# Fitting a nanobody to the loops of a pentapeptide repeat protein

How do you hold on to a surface that offers so little grease? Our site, on a pentapeptide repeat family protein from Cyanobacteriota, is a stretch of loops rich in arginine, asparagine and other polar residues. Water already suits these groups, so a binder has to offer something in exchange for displacing it.

Our binder is a nanobody, with three binding loops called CDRs. All the structures and binding effects we discuss come from computationally evaluating modelled interfaces, with nothing measured.

Here is the target: MNTKEILSRYAAGQRDFRNMNMMAVNFRSMNLVGINLSGANLSKANLTKTNLSHANLTGAILTGATLTEANLTRTNLTDANLSGTNLNEANLRQTYLKGAILPDGIDRTMLSNRPKVPQV

And here is the starting nanobody: QVQLQESGGGLVQAGGSLRLSCAASGRVSNIIEMGWYRQAPGKERELVATILSDGSTLYADSVRGRFTIARDNAKNTVYLQMNSLNPEDTAVYYCNALLEDKVTGEDYDYWGQGTQVTVSS

Predicted starting complex, target first:
Amino acid sequence: MNTKEILSRYAAGQRDFRNMNMMAVNFRSMNLVGINLSGANLSKANLTKTNLSHANLTGAILTGATLTEANLTRTNLTDANLSGTNLNEANLRQTYLKGAILPDGIDRTMLSNRPKVPQV
Amino acid sequence: QVQLQESGGGLVQAGGSLRLSCAASGRVSNIIEMGWYRQAPGKERELVATILSDGSTLYADSVRGRFTIARDNAKNTVYLQMNSLNPEDTAVYYCNALLEDKVTGEDYDYWGQGTQVTVSS
């Protein structure tokens, strides 16, 4: 399935794109709020400025993808492979990063958004 | 601190409508998004609808076409119009707001106390 068909189906209301091979897909600046890409292969994808807020990327392969300025607010990245990604200026508010493989020079605490909790 | 004040829940017959309202008050400066989640008995809390600062909306598949989220930025208020209600919509509905403190860059996740929606057959 090519990029144009994926975007057309998303526009028609489809949200389930789990386990698809989307290597090197160009979603630059696209609005993909709430898309389900769990287990998808997004290696080397261009996700620059892509709105992926509330997306499910659980177990997704994002190796070498560009996420510059992407909106990942409340995105589920549990067990995702982010090796070699560019996360410059990405919005990582309230992302779920448990088990994710992070790019070099980034540790989990640098990316975590912690819920505000009462002091004990 | 920010408080979320919910209203509009209650008991309604199947096929009916309700309009939920949630107003954010207090130190409300940078709303990233506001929306509604629900939790039915024995189920996990799930997203119903949310609206982002850029106007993008997201709906759960189960409510798409029946529910409409809208916001009034001047009042920091979000509304959920719920039409064609069915018994599967019975749940506690929670308002959620995600805010950024621009001075610190920290995100704050606020939740309302919840309002019961009960749809009778």
């Amino acid at each position: 399935m090519n990029t144009k068909e994926i975007l057309s189906r998303y526009a028609a209301g489809q949200r389930d794109f789990r386990n698809m091979n989307m290597m090197a897909v160009n979603f630059r600046s696209m609005n993909l709020v709430g898309i389900n890409l769990s287990g998808a292969n997004l290696s080397k994808a261009n996700l620059t400025k892509t709105n992926l807020s509330h997306a499910n990327l659980t177990g997704a392969i994002l190796t070498g993808a560009t996420l510059t300025e992407a909106n990942l607010t409340r995105t589920n990245l549990t067990d995702a492979n982010l090796s070699g990604t560019n996360l410059n200026e990405a919005n990582l508010r309230q992302t779920y990063l448990k088990g994710a493989i992070l790019p070099d020079g980034i540790d989990r605490t640098m990316l975590s958004n912690r819920p505000k909790v009462p002091q004990v | 601190q920010v408080q979320l004040q919910e209203s509009g829940g209650g008991l309604v017959q199947a096929g009916g409508s309700l309009r939920l309202s949630c107003a954010a008050s207090g130190r409300v400066s940078n709303i990233i998004e506001m929306g509604w989640y629900r939790q039915a008995p024995g189920k996990e809390r799930e997203l119903v609808a949310t609206i982002l600062s850029d106007g993008s909306t997201l709906y759960a598949d189960s409510v798409r076409g029946r529910f409409t989220i809208a916001r009034d930025n001047a009042k920091n208020t979000v509304y959920l119009q719920m039409n064609s209600l069915n018994p599967e919509d019975t749940a506690v509905y929670y308002c959620n707001a995600l805010l950024e403190d621009k001075v610190t860059g920290e995100d704050y996740d606020y939740w309302g106390q919840g309002t019961q929606v009960t749809v009778s057959s």

Numbering runs sequentially along each chain rather than following an antibody scheme. A script chooses the swaps, always in the nanobody, and each trial builds on and is compared with the current lead, initially the starting design.

## 1. Ile32Leu and Ser56Pro

We begin with Ile32 in CDR1, which rests against the target's Arg93, and Ser56 in CDR2, which hydrogen-bonds to the target's Asn31. With leucine and proline in their places, predicted binding is weaker. The model cannot settle on a pose. Proline lacks a hydroxyl and constrains the backbone, but either swap could be responsible.

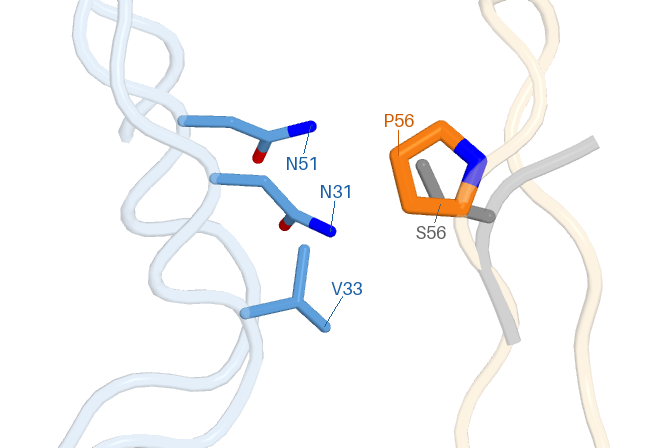
Ser56Pro near the target's Asn31, Val33 and Asn51, with the old side chain gray, the new one orange and target residues blue. Each close-up shows one of several predicted models, with close polar atoms joined by dashes; some don't hold up in repeat predictions, and the text doesn't count them.

## 2. Leu58Phe

Leu58, in CDR2, lies across the target's Val33, Gly34 and His54. The phenylalanine version is expected to be a weaker binder. Its placement is uncertain, perhaps because a rigid ring is too bulky for this patch.

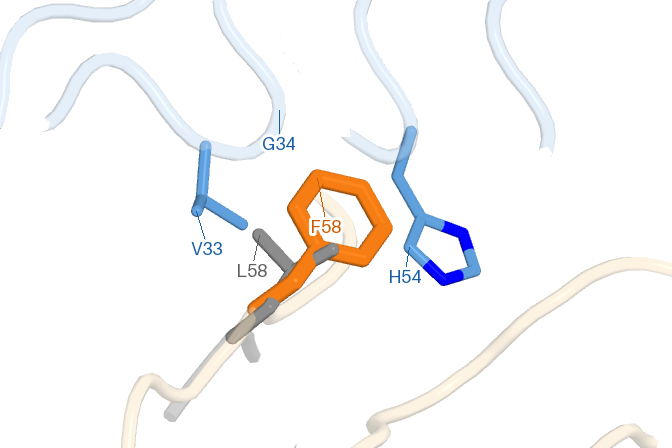
Leu58Phe beside the target's Val33, Gly34 and His54.

## 3. Leu98Trp

Over in CDR3, Leu98 touches just the target's Arg74. Put tryptophan there, and predicted binding is stronger, giving us a new lead. The ring reaches the target's Thr73, Arg74, Arg93 and Gln94. A broad aromatic face probably suits these arginines, whose flat, charged ends can lie against it.

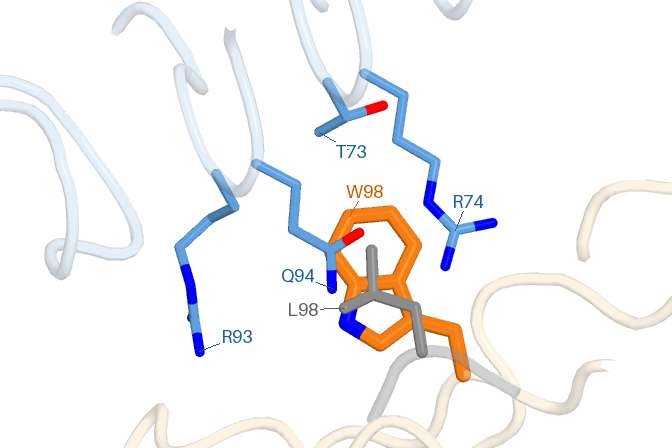
Leu98Trp with the target's Thr73, Arg74, Arg93 and Gln94.

## 4. Val28Ile and Leu58Ile

Val28 in CDR1 has no lasting contact, while Leu58 covers the target's Val33, Gly34 and His54. With isoleucine at both, we have what is expected to be a stronger binder, and we carry both forward. Ile28 stays out of contact, and Ile58 keeps Val33 and His54 but loses Gly34. Neither contact change explains the gain.

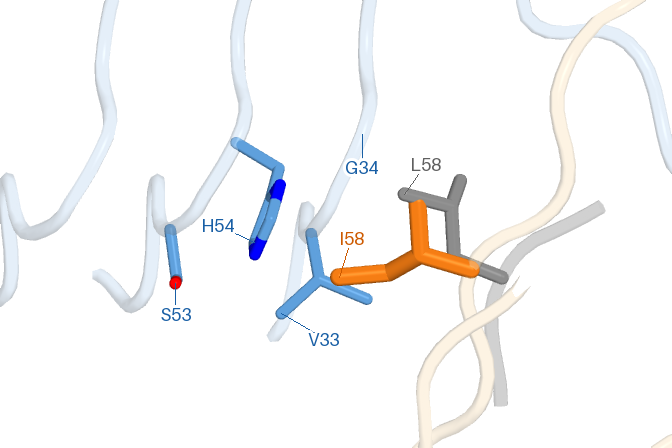
Leu58Ile near the target's Val33, Gly34, Ser53 and His54.

## 5. Trp98Gly

Now we replace the tryptophan spanning the target's Thr73, Arg74, Arg93 and Gln94 with glycine. Predicted binding is much weaker, and no reliable pose emerges. Removing the side chain likely leaves a gap against the arginines and loosens CDR3.

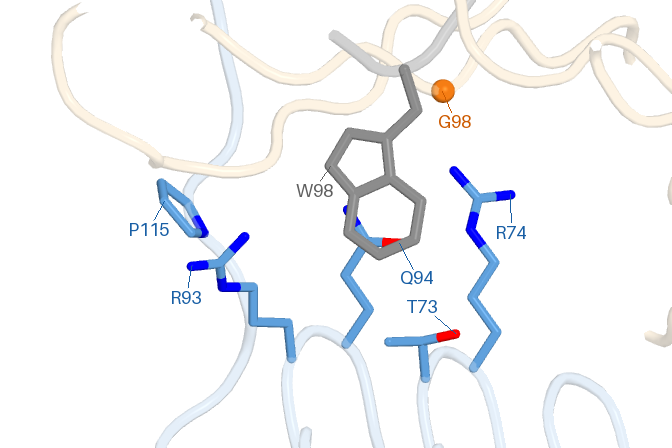
Trp98Gly alongside the target's Thr73, Arg74, Arg93 and Gln94.

## 6. Asp54Asn and Ser56Thr

In CDR2, Asp54 grazes the target's Asn31 and Asn51. Ser56 hydrogen-bonds to that Asn31 and, in the current lead, also meets the target's Val33. Together, these conservative swaps make for weaker predicted binding. Asn54 holds no contact, and Thr56 only brushes Val33. The missing hydrogen bond may matter, although we cannot separate it from the lost charge.

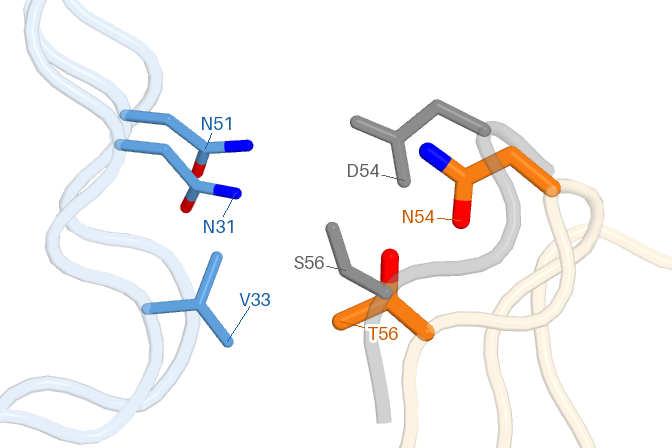
Ser56Thr and Asp54Asn near the target's Asn31, Val33 and Asn51.

## 7. Glu33Tyr and Asp107Trp

Here two acids become aromatics. Glu33 in CDR1 nestles against the target's His54 and Arg74, hydrogen-bonding to the first and forming a salt bridge with the second. Asp107 in CDR3 pairs with the target's Arg93, touches its Pro115 and makes a backbone hydrogen bond to its Lys116.

The result is expected to be a far weaker binder. The model finds no convincing arrangement, plausibly because two salt bridges give way to bulky rings at once.

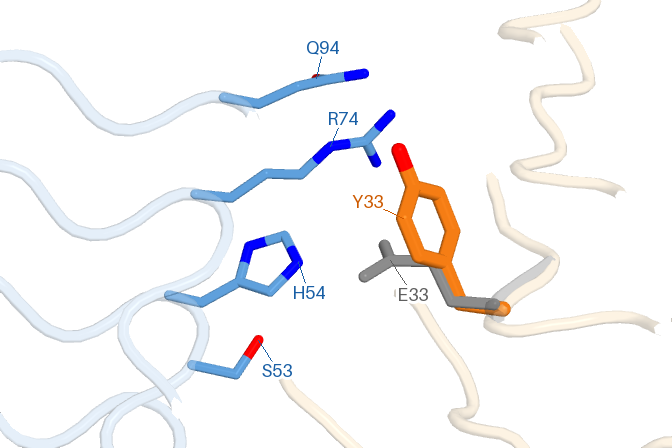
Glu33Tyr, laid onto the earlier design's pose, with the target's Ser53, His54, Arg74 and Gln94.

## 8. Ile58Val and Leu99Ile

Ile58 sits on the target's Val33 and His54, and Leu99 in CDR3 makes no consistent contact. After both swaps, predicted binding is stronger, so this becomes the current lead. Val58 touches the target's Gly34 as well, while Ile99 remains uninvolved. A shorter side chain may sit more snugly, though an indirect contribution from Ile99 is possible.

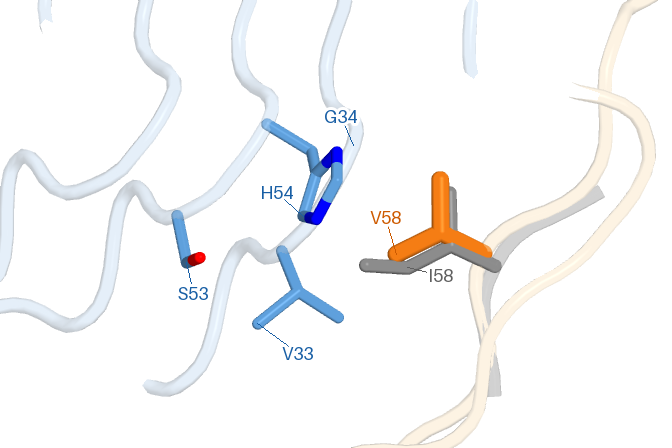
Ile58Val against the target's Val33, Gly34, Ser53 and His54.

## 9. Val58Gln

What about glutamine in place of the valine covering the target's Val33, Gly34 and His54? This variant is expected to be a much weaker binder, and its docking is unresolved. A long, polar side chain is probably a poor partner for this small nonpolar patch.

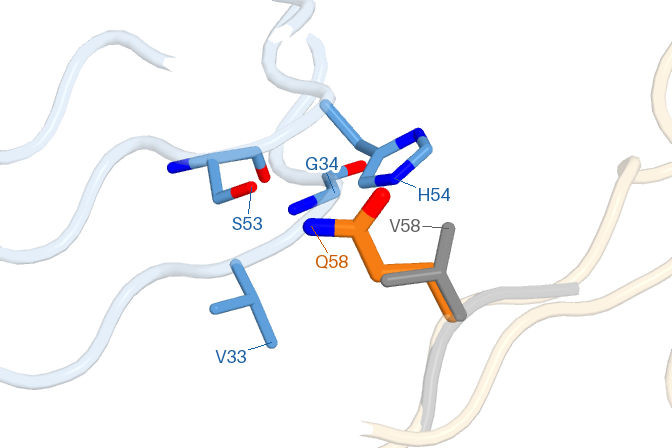
Val58Gln, laid onto the earlier design's pose, by the target's Val33, Gly34, Ser53 and His54.

## 10. Leu52Ser

Leu52 in CDR2 only skims the target's Val33, Asn51, Ser53 and His54. With serine, predicted binding is far weaker, and the complex has no dependable pose. Such light contacts hardly account for that. Leucine may help shape its loop or shield neighbouring interactions from water.

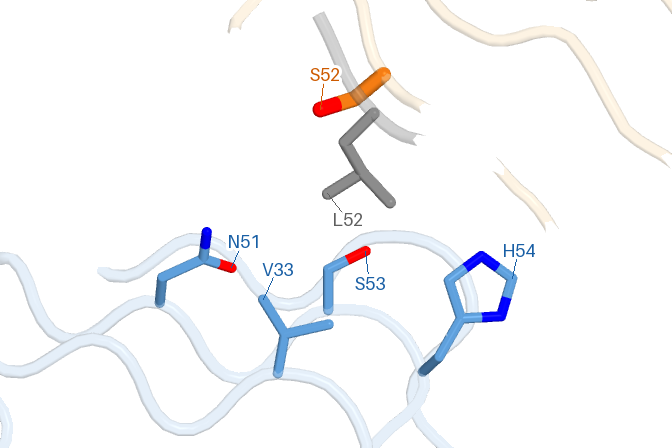
Leu52Ser near the target's Val33, Asn51, Ser53 and His54.

## 11. Asp54His

We return to Asp54, at the fringe of the target's Asn31 and Asn51, and change it alone to histidine. Weaker binding is predicted. The new histidine does hydrogen-bond to Asn51, so the contacts leave the result unexplained. Both replacements here remove a negative charge, which might be useful near this arginine-rich site.

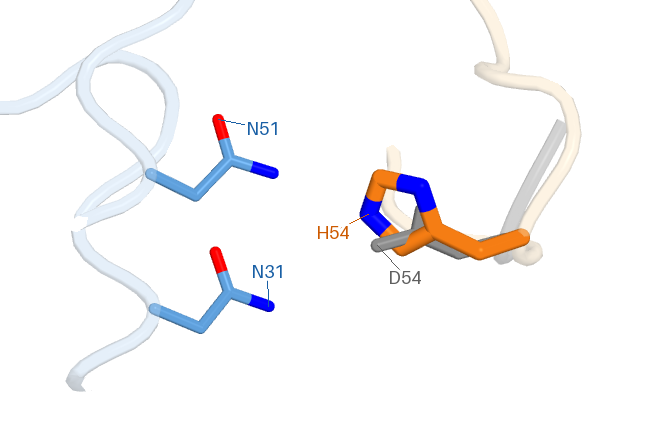
Asp54His with the target's Asn31 and Asn51.

## 12. Glu33Gln

Glu33 bonds to the target's His54 and Arg74, and glutamine keeps its shape while removing its charge. Predicted binding becomes much weaker. The model no longer places the nanobody with any assurance. Because this swap comes alone, it points to the charge, and presumably the salt bridge to Arg74, as essential.

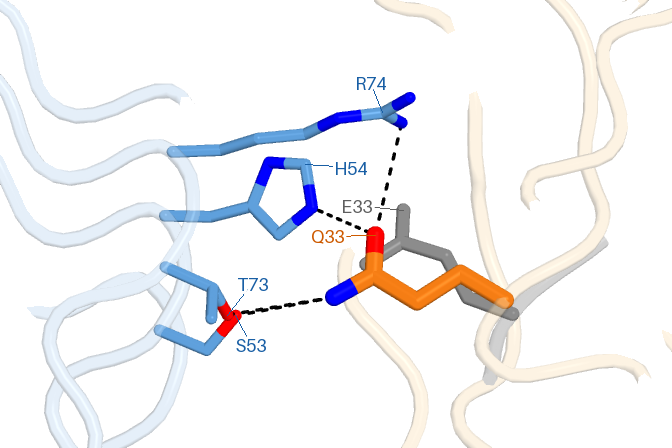
Glu33Gln among the target's Ser53, His54, Thr73 and Arg74.

## 13. Glu33Asp and Asp109Phe

This time Glu33, partner to the target's His54 and Arg74, is shortened to aspartate. Phenylalanine replaces Asp109 in CDR3, which also pairs with Arg74, touches the target's Pro115 and hydrogen-bonds through its backbone to the target's Lys116.

We get what is expected to be a far weaker binder, without a trustworthy pose. Arg74 may lose both acids, one removed and one out of reach, but we cannot divide the blame.

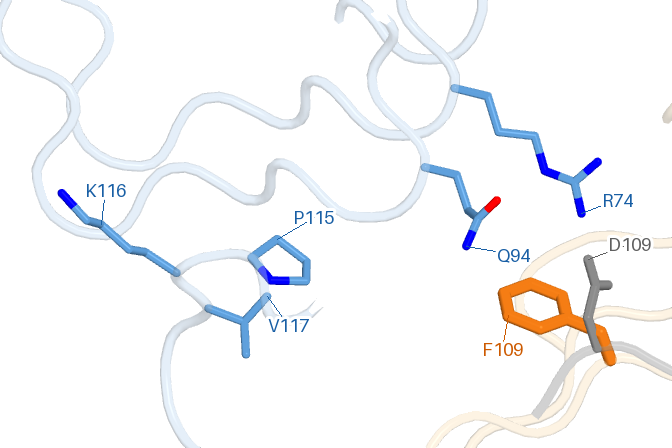
Asp109Phe near the target's Arg74, Gln94, Pro115 and Lys116.

## 14. Tyr110Arg

Tyr110, at the end of CDR3, leans on the target's Pro118. With arginine there, predicted binding is stronger, and we keep the swap. Curiously, Arg110 finds no stable partner. The nanobody's Asp107 also stops packing against the target's Arg93, and its Tyr108 leaves the target's Lys116 and Pro118. These losses offer no clear explanation for the improvement.

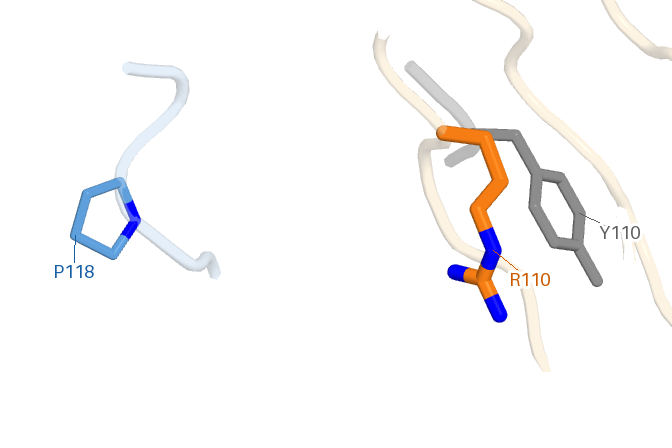
Tyr110Arg beside the target's Pro118.

## 15. Asp107Leu and Tyr108Phe

In the current lead, Asp107 makes only glancing contact with the target's Arg93, Gln94, Asn113 and Arg114, and Tyr108 has no regular partner. Making both less polar gives much weaker predicted binding. No clear pose survives. The acid may attract nearby arginines even without a firm salt bridge, though the tyrosine's hydroxyl could matter too.

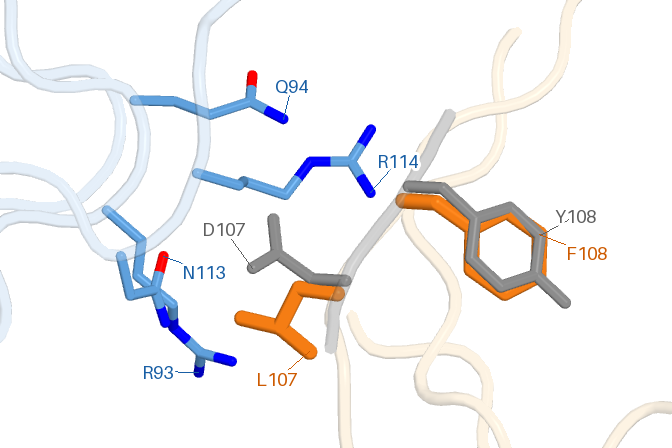
Asp107Leu and Tyr108Phe, laid onto the earlier design's pose, with the target's Arg93, Gln94, Asn113 and Arg114.

## 16. Ile32Val and Leu52Phe

Ile32 now just brushes the target's Arg93, and Leu52 lightly meets its Val33, Asn51, Ser53 and His54. The double variant is expected to be a weaker binder.

Val32 loses contact, Phe52 presses on the target's Val33, Ser53 and His54, and the pose shifts. The nanobody's Leu47, Asp54 and Asp107 gain contacts with the target's His54, Asn31 and Asn91, respectively. But the nanobody's Glu100 loses its salt bridge to Arg93, while its Glu33 and Ser56 stop packing against Arg74 and Val33. The larger ring may force an unfavorable trade, though the valine could contribute.

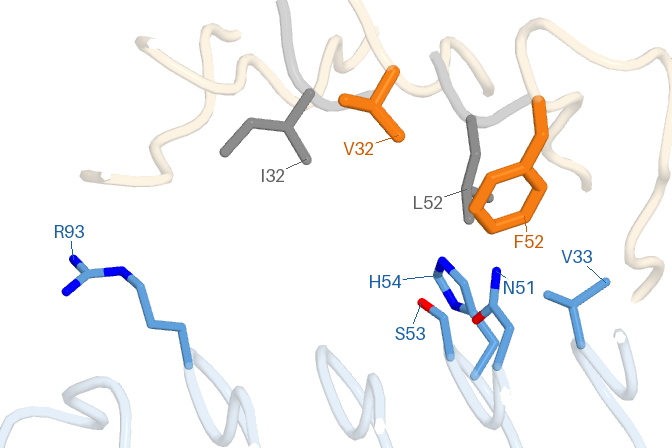
Leu52Phe and Ile32Val near the target's Val33, Ser53, His54 and Arg93.

## 17. Ser56Ile and Trp98Leu

Ser56 engages the target's Asn31 and Val33, and Trp98 covers its Thr73, Arg74, Arg93 and Gln94. Swap both, and predicted binding is far weaker, with the pose left in doubt. We give up a hydroxyl and a broad ring together. The starting design holds a pose with Leu98, so that reversion alone may not explain everything.

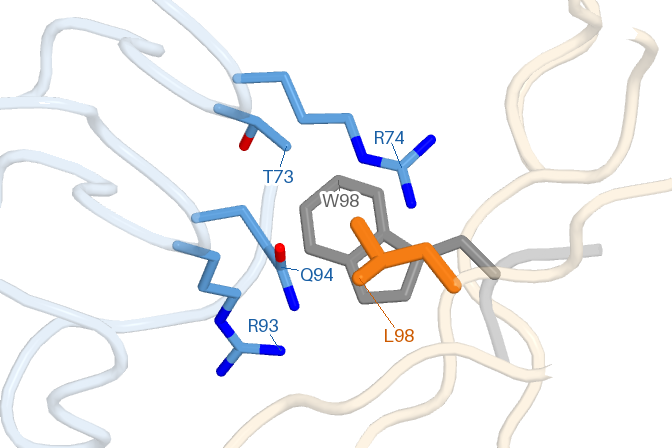
Trp98Leu with the target's Thr73, Arg74, Arg93 and Gln94.

## What this target wants

The best design comes from trial 14 and carries Val28Ile, Leu58Val, Leu98Trp, Leu99Ile and Tyr110Arg. Its interface is modelled with confidence, and it is expected to be a far stronger binder than the start.

Here is its sequence: QVQLQESGGGLVQAGGSLRLSCAASGRISNIIEMGWYRQAPGKERELVATILSDGSTVYADSVRGRFTIARDNAKNTVYLQMNSLNPEDTAVYYCNAWIEDKVTGEDYDRWGQGTQVTVSS

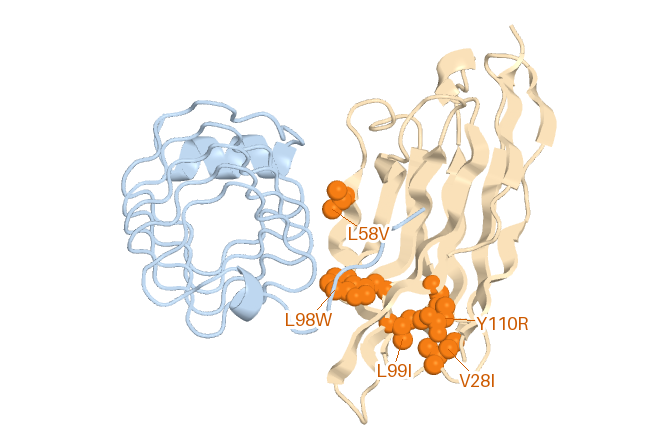
The final complex, with the target pale blue, the nanobody pale orange and side chains that differ from the start as orange spheres.

The predictions favor meeting the target's arginines with acids and an aromatic face. On the nanobody, Glu33 and Asp109 pair with Arg74, Glu100 pairs with Arg93, and Trp98 lies against both arginines. Single swaps most clearly support the charge at position 33 and the ring at 98.

Around the target's Val33 and His54, they favor a compact, branched, nonpolar residue at nanobody position 58 and leucine at 52, with Ser56 hydrogen-bonding to the target's Asn31. Arg110 is favored too, for reasons the contacts do not reveal.

They argue against removing the interface acids, even the lightly engaged Asp54 and Asp107, shrinking Trp98, or putting aromatic or polar side chains at 52 and 58. And they caution against chasing contacts for their own sake, since an added hydrogen bond here can accompany weaker predicted binding.